Designing a minibinder against a Listeriaceae 8-oxo-dGTP diphosphatase

An isoleucine stands out on one helix of this enzyme, a greasy side chain among glutamates, glutamines and an arginine. That helix and the strands beside it form the site for a 94-residue minibinder. The target is an 8-oxo-dGTP diphosphatase from Listeriaceae, possibly one domain of the full protein. All structures here are computer models, and every binding effect is predicted from them rather than measured.

Target sequence: MQKDIHVVGAIIQKNNKILCVQRAYSAVNGADWEFPGGKIEPGETPEQALIREVQEEIGCVITVNQAFDHTVYAYEFANVHLTCFLCDLITGEPILHVHQAMKWLNTNELSDLKWSPANLPAVEKLQKKDV

Starting binder: MILEVYYAARLLKGGKYLKVGEKVVEVEEEELEEAIEEVKDEIKEIFKDEIEEYADLEDLEKELESFKDLKKGEIGVGIVKTEDLQLQVVLVVR

At the start, the binder's third and fourth strands lie against the target's helix around Q48, I51 and Q55. Its first strand and a loop meet the target's strands around T63, N65 and D88. Each variant is made from, and compared with, the best design so far, called the incumbent.

1. Q88→I alters the binder's fourth strand, where the glutamine rests on the target's I51 and T63 and hydrogen-bonds to the backbone of I62. After this mutation, the binder is predicted to show about the same affinity as the incumbent, which stays. The isoleucine only grazes the target's I51, V61 and I62. It cannot make the hydrogen bond, and the contacts don't explain why that costs so little.

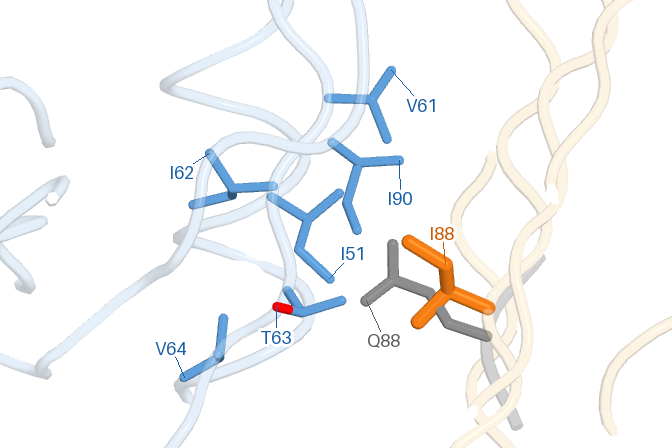
Q88→I near the target's I51, V61, I62 and T63, with the old side chain in gray, the new one in orange and target residues in blue. The close-ups each come from a single predicted structure, whose polar contacts are dashed; only those that persist from model to model count as bonds in the text.

2. V92→S, further along that strand, replaces a valine that leans on the target's Q55. Given this mutation, the binder is predicted to bind worse, so valine stays. Serine hardly reaches Q55. Even a glutamine has a nonpolar stem, and valine probably covers it better than a small hydroxyl does.

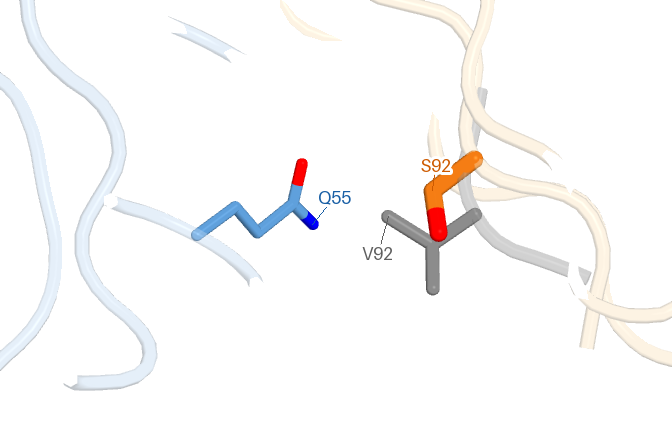
V92→S beside the target's Q55.

3. E63→V + I79→L changes a glutamate in the binder's second helix, hydrogen-bonded to the target's Q48, and a third-strand isoleucine lying against the target's E47 and I51. In this variant, the modelled association is about as strong as in the incumbent, and neither mutation is kept. Valine makes no lasting contact, while leucine touches E47, Q48 and I51. The binder's R10 also gains a hydrogen bond to the target's V64 backbone, and its I75 reaches the target's E56. The mutations may each be harmless, or they may offset one another.

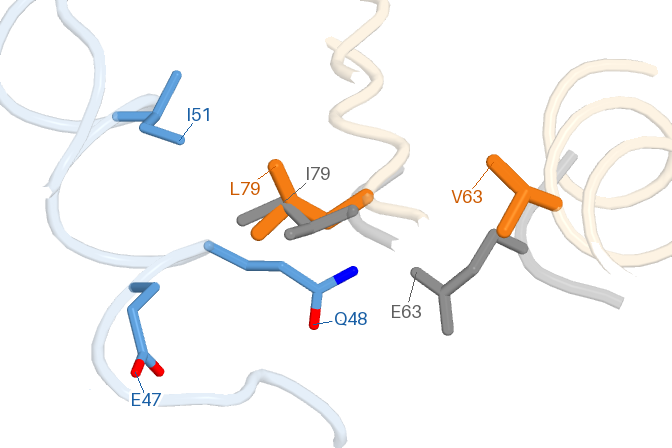
E63→V + I79→L with the target's E47, Q48 and I51.

4. R94→H swaps the binder's C-terminal arginine, which just brushes the target's Q55. Against the target, the histidine form is predicted to perform worse than the incumbent, and it is dropped. Histidine brushes Q55 too, so the contacts offer no explanation. Losing a positive charge near an acidic helix is one possibility.

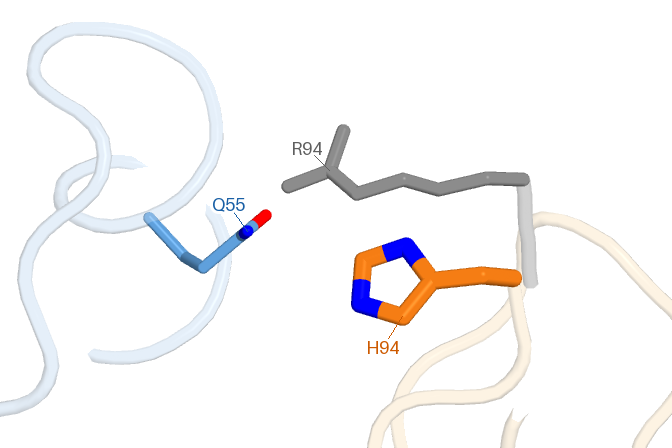
R94→H near the target's Q55.

5. Y17→R replaces a binder loop tyrosine that sits against the target's T63 and hydrogen-bonds to T63 and D88. The binder with this mutation is expected to bind far less avidly than the incumbent, so tyrosine stays. Arginine makes only glancing contact with the target's D88 and L89. Its charge might seem to suit an aspartate, but the flexible chain apparently cannot replace a rigid ring holding a hydroxyl in position.

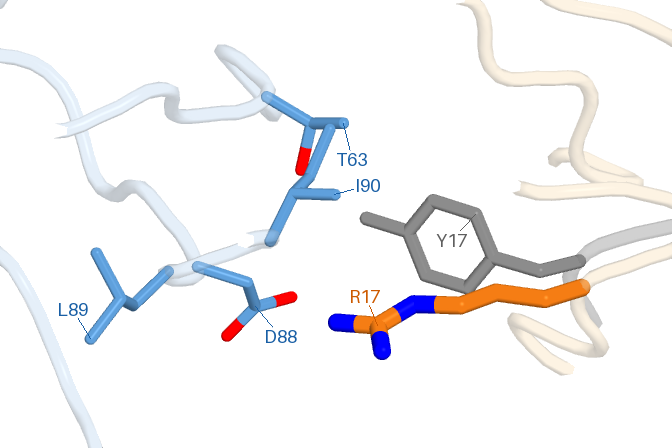
Y17→R with the target's T63, D88, L89 and I90.

6. I75→T changes a third-strand isoleucine that lies across the target's R52 and Q55. After this mutation, the binder shows a predicted gain in affinity and becomes the new incumbent. Threonine still rests on R52 and now hydrogen-bonds to Q55, while the binder's R10 picks up a hydrogen bond to the target's V64 backbone. Threonine keeps isoleucine's branched shape and adds a hydroxyl, which plausibly suits these long, polar neighbours.

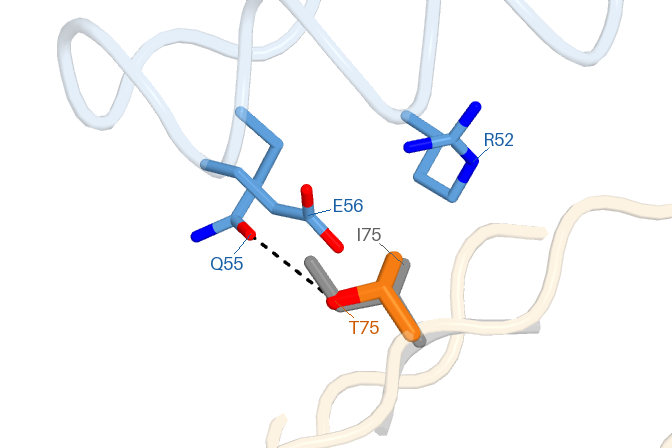
I75→T beside the target's R52, Q55 and E56.

7. Y17→H acts on the loop tyrosine, which in this incumbent hydrogen-bonds to the target's T63 and D88 and lies against T63 and I90. With histidine here, the binder is predicted to bind far worse, and the mutation is discarded. The model cannot place this variant on the target with confidence, so there are no new contacts to read. Histidine is aromatic and can hydrogen-bond, but it may be too short to stand in for tyrosine.

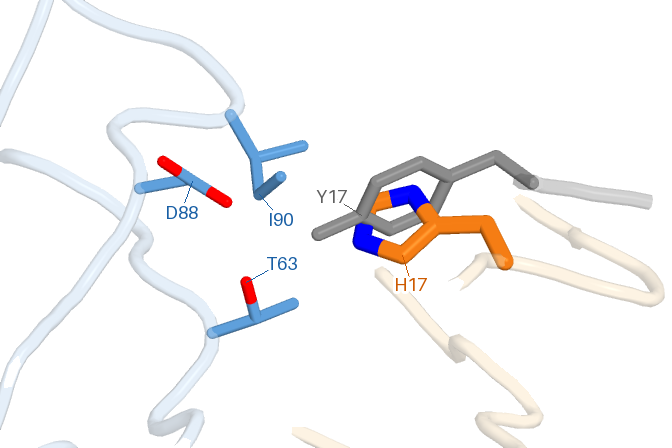
Y17→H with the target's T63, D88 and I90.

8. I79→F puts a ring where the binder's isoleucine now nestles against the target's E47, Q48 and I51. In this variant, the computed interaction is far weaker than in the incumbent, so isoleucine stays. Phenylalanine touches E47 and I51 but loses Q48. The hydrogen bond to the target's V64 backbone now comes from the binder's Q86 instead of R10. That distant change suggests the bulky ring shifts how the binder sits.

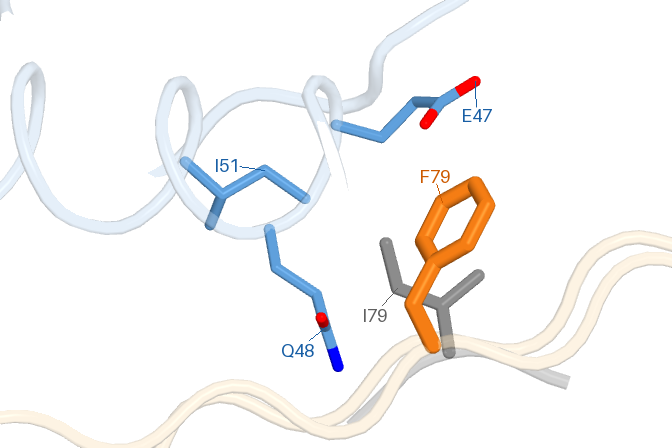
I79→F against the target's E47, Q48 and I51.

9. L70→P changes a binder loop leucine with no persistent target contact. The proline form is predicted to perform better than the incumbent and takes its place. Proline makes no lasting contact either, so the interface doesn't account for the gain. Its ring restricts the backbone, which might steady the loop leading into the third strand.

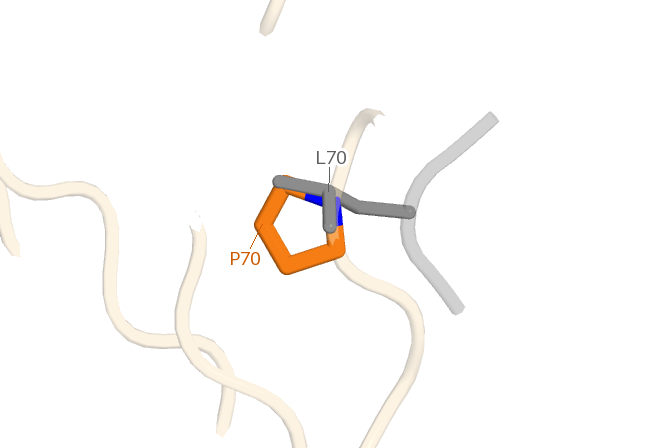
L70→P, with no target residue close enough to draw.

10. E22→L + Q88→N pairs a second-strand glutamate that skims the target's T91 with the glutamine that touches the target's I51 and T63 and bonds to its I62 backbone. The binder with these mutations is expected to bind far less avidly than the incumbent, and neither is kept. No reliable bound arrangement emerges. Asparagine may be too short to reach the backbone, but isoleucine gave up that bond at little cost, and the leucine could equally be responsible.

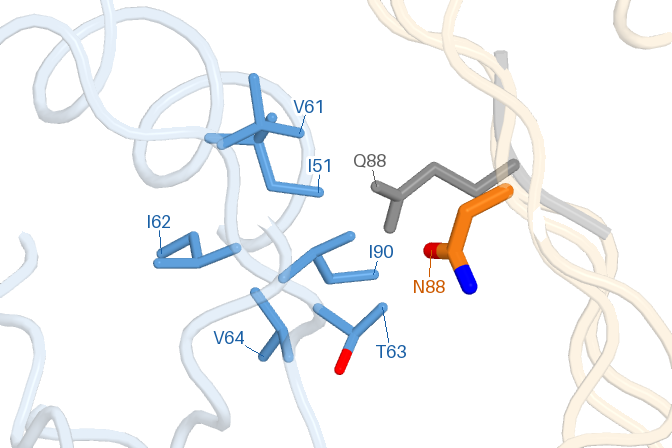
Q88→N with the target's I51, I62 and T63.

11. T75→S removes a methyl group from the binder threonine that rests on the target's R52 and hydrogen-bonds to Q55. After this mutation, the binder shows a predicted loss in affinity, so threonine stays. Serine only skirts the target's R52, Q55 and E56, and the hydrogen bond is gone. The methyl probably both supplies packing and helps aim the hydroxyl.

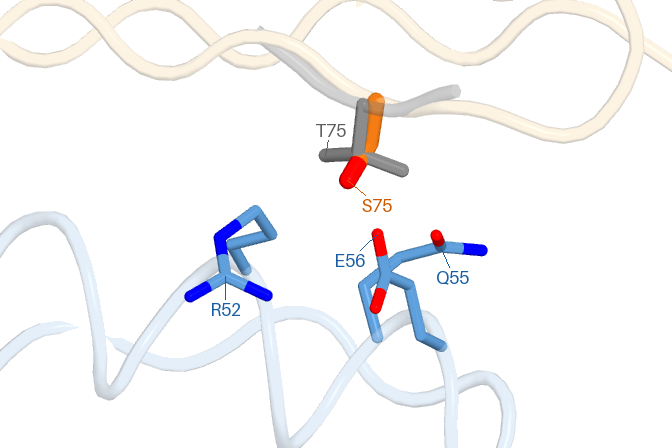
T75→S beside the target's R52, Q55 and E56.

12. Y6→A + R10→K alters the binder's first strand, where the tyrosine covers the target's V61 and T91 and the arginine hydrogen-bonds to its N65. Given this pair, the binder is predicted to bind far worse, and the incumbent stands. Alanine keeps V61 but loses T91. Lysine retains the bond to N65 and adds a salt bridge with the target's D88. The missing ring is a natural suspect, though neither mutation is tested alone.

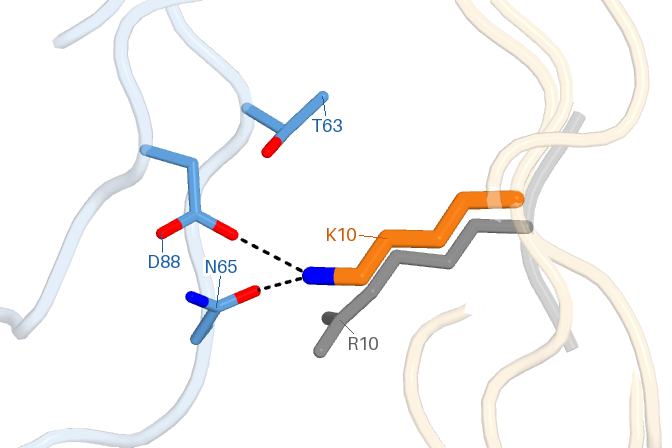
R10→K with the target's T63, N65 and D88.

13. S66→K + I79→V changes a loop serine with no steady contact and shortens the isoleucine that meets the target's E47, Q48 and I51. In this variant, the modelled association is weaker than in the incumbent, so both are dropped. Lysine grazes the target's G43 and Q48, while valine holds only Q48. Losing E47 and I51 could explain the result, but the lysine may share the blame.

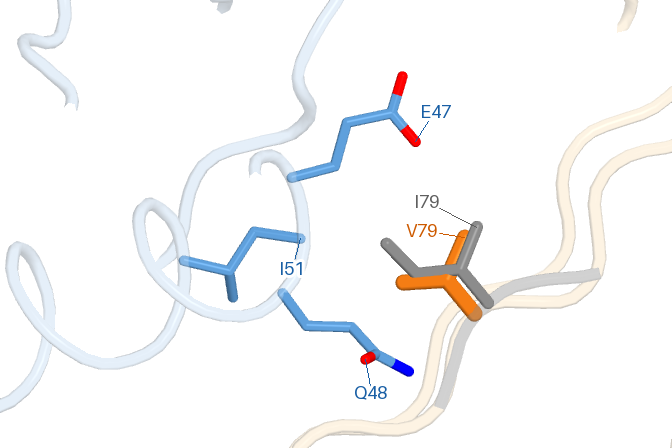
I79→V with the target's E47, Q48 and I51.

14. A55→G trims a binder loop alanine that has no regular contact with the target. The glycine form is predicted to perform on a par with the incumbent, which remains. Glycine makes no steady contact either, and the loop seems to tolerate the extra flexibility.

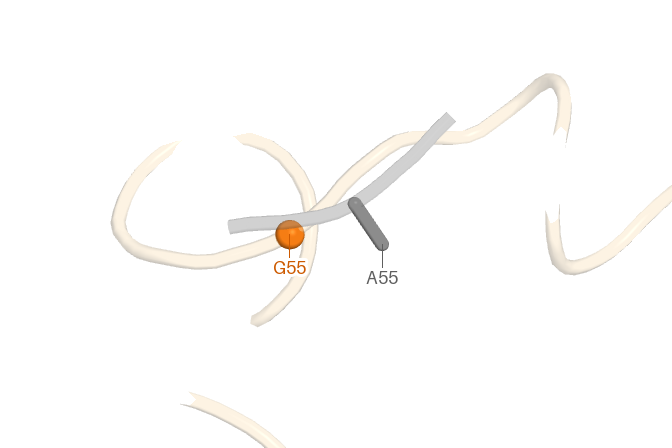
A55→G, with no target residue near enough to show.

15. T75→W puts the largest side chain in place of the threonine that engages the target's R52 and Q55. The binder with tryptophan is expected to bind far less avidly than the incumbent, so threonine stays. The ring lies on Q55, without the hydrogen bond or the R52 contact. The binder's E63 loses its bond to the target's Q48, V77 leaves the target's R52, and R10 trades the target's N65 for D88. The binder's K81 and Q88 gain bonds to the target's backbone. Such widespread change suggests that the ring forces a poorer overall fit.

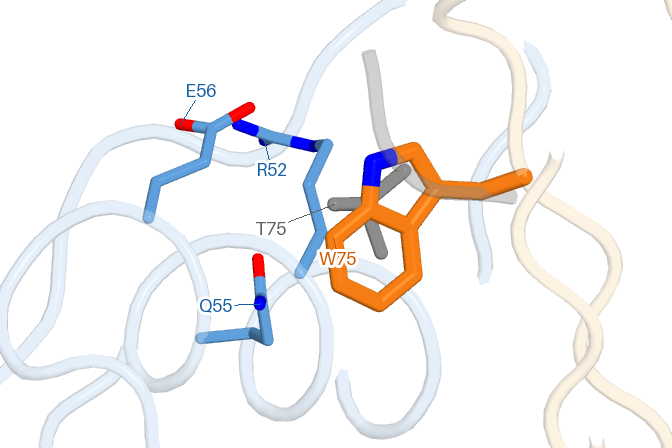
T75→W beside the target's R52, Q55 and E56.

16. L57→D places a charge in the binder's second helix, replacing a leucine with no sustained target contact. After this mutation, predicted affinity is level with the incumbent's, and leucine stays. Aspartate doesn't engage the target either, which probably explains why so big a chemical change matters so little.

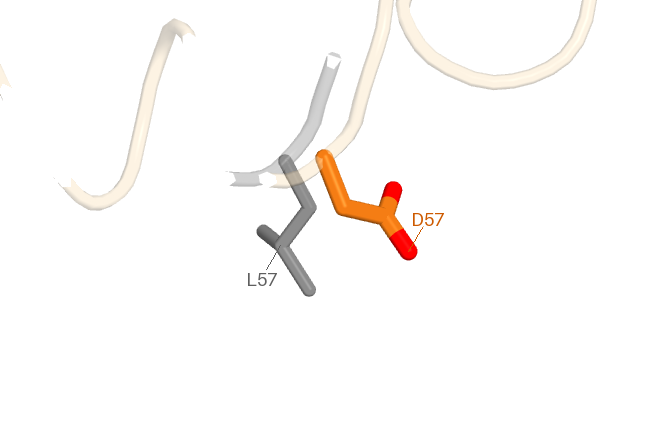
L57→D, with no target residue in drawing range.

17. D84→N neutralizes a binder loop aspartate that makes no steady contact. With asparagine, the binder is expected to bind much as before, and the mutation is not kept. The new side chain finds no lasting partner, so this charge appears unimportant to the interface.

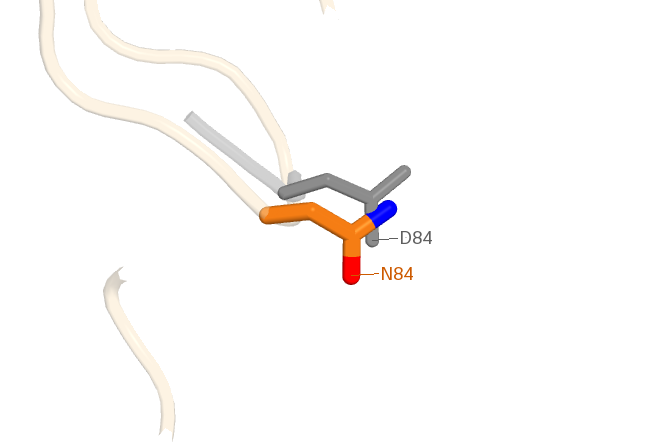
D84→N, with no target residue close enough to appear.

18. I79→T brings a hydroxyl to the isoleucine's spot against the target's E47, Q48 and I51. In this variant, the computed interaction is weaker than in the incumbent, so isoleucine stays. Threonine touches Q48 and hydrogen-bonds to it, but gives up E47 and I51, and the binder's V77 loses its backbone hydrogen bond to Q48. The substitution that helped at position 75 seems here to sacrifice nonpolar contact for a mere exchange of hydrogen bonds.

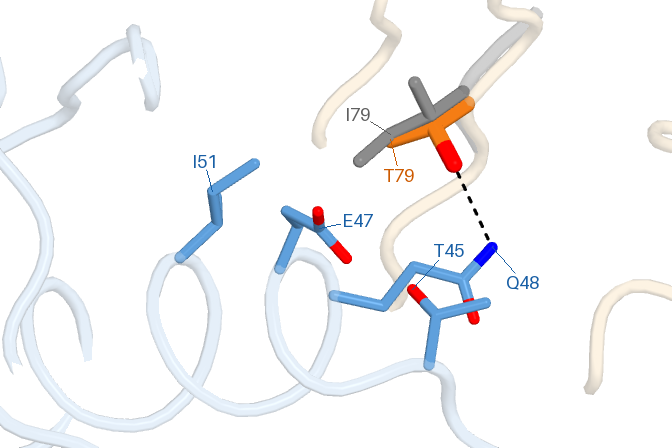
I79→T with the target's T45, E47, Q48 and I51.

19. A8→V + A55→G combines a first-strand alanine that scarcely reaches the target's T63 and I90 with the loop alanine that has no steady contact. This form is predicted to perform better than the incumbent, and both mutations are kept. Valine settles against T63, while the binder's Q88 lets go of it. The binder's R10 now lies against T63, hydrogen-bonds to it and forms a salt bridge with the target's D88. Since A55→G alone was neutral, valine probably drives the gain by filling space that alanine left open.

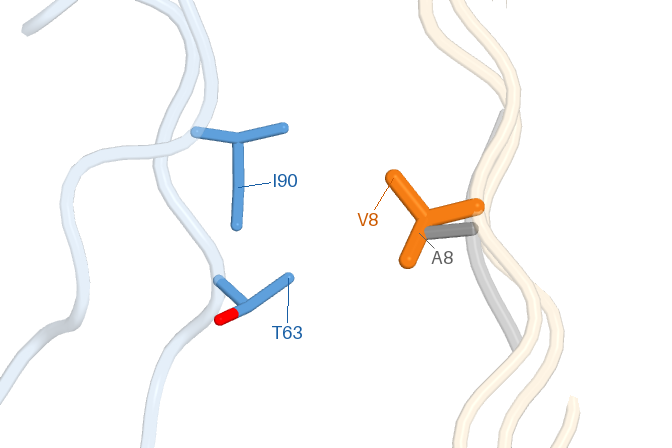
A8→V beside the target's T63 and I90.

The best design overall carries A8→V + A55→G + L70→P + I75→T. It is predicted to bind far better than the starting binder, and its modelled interface is confident.

Final binder: MILEVYYVARLLKGGKYLKVGEKVVEVEEEELEEAIEEVKDEIKEIFKDEIEEYGDLEDLEKELESFKDPKKGETGVGIVKTEDLQLQVVLVVR

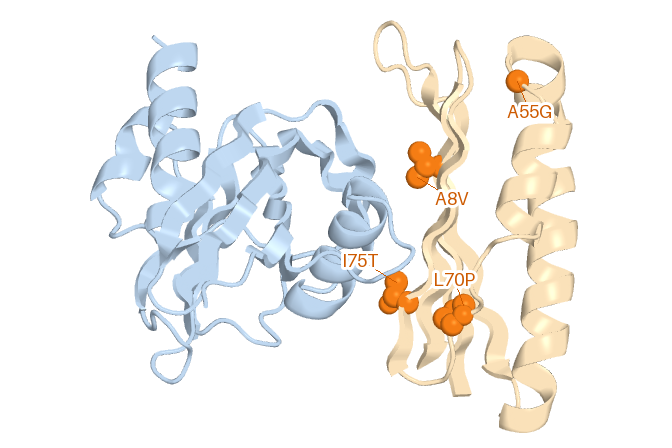
The whole final complex, with the target in pale blue, the binder in pale orange and the side chains that differ from the start as orange spheres.

On the target's strands, the predictions favor a close fit around T63 and D88. The binder's Y17 bonds to both, and neither arginine nor histidine can replace it. Valine at position 8 adds packing on T63, beside an R10 that reaches T63, V64, N65 and D88. Y6, covering the target's V61 and T91, is best left in place, although its role is never isolated.

On the target's helix, the predictions favor medium-sized, branched side chains. Position 79 wants isoleucine, or perhaps leucine, to reach the target's I51, next to a V77 whose backbone bonds to the target's Q48. Position 75 wants threonine, with both packing and a hydroxyl for the target's R52 and Q55. Valine at 92 and arginine at 94 are predicted to fare better than their replacements, and proline at 70 helps without steady contact. The things to avoid are large rings at 75 or 79, serine at 75 or 92, and any new polar contact that costs existing packing.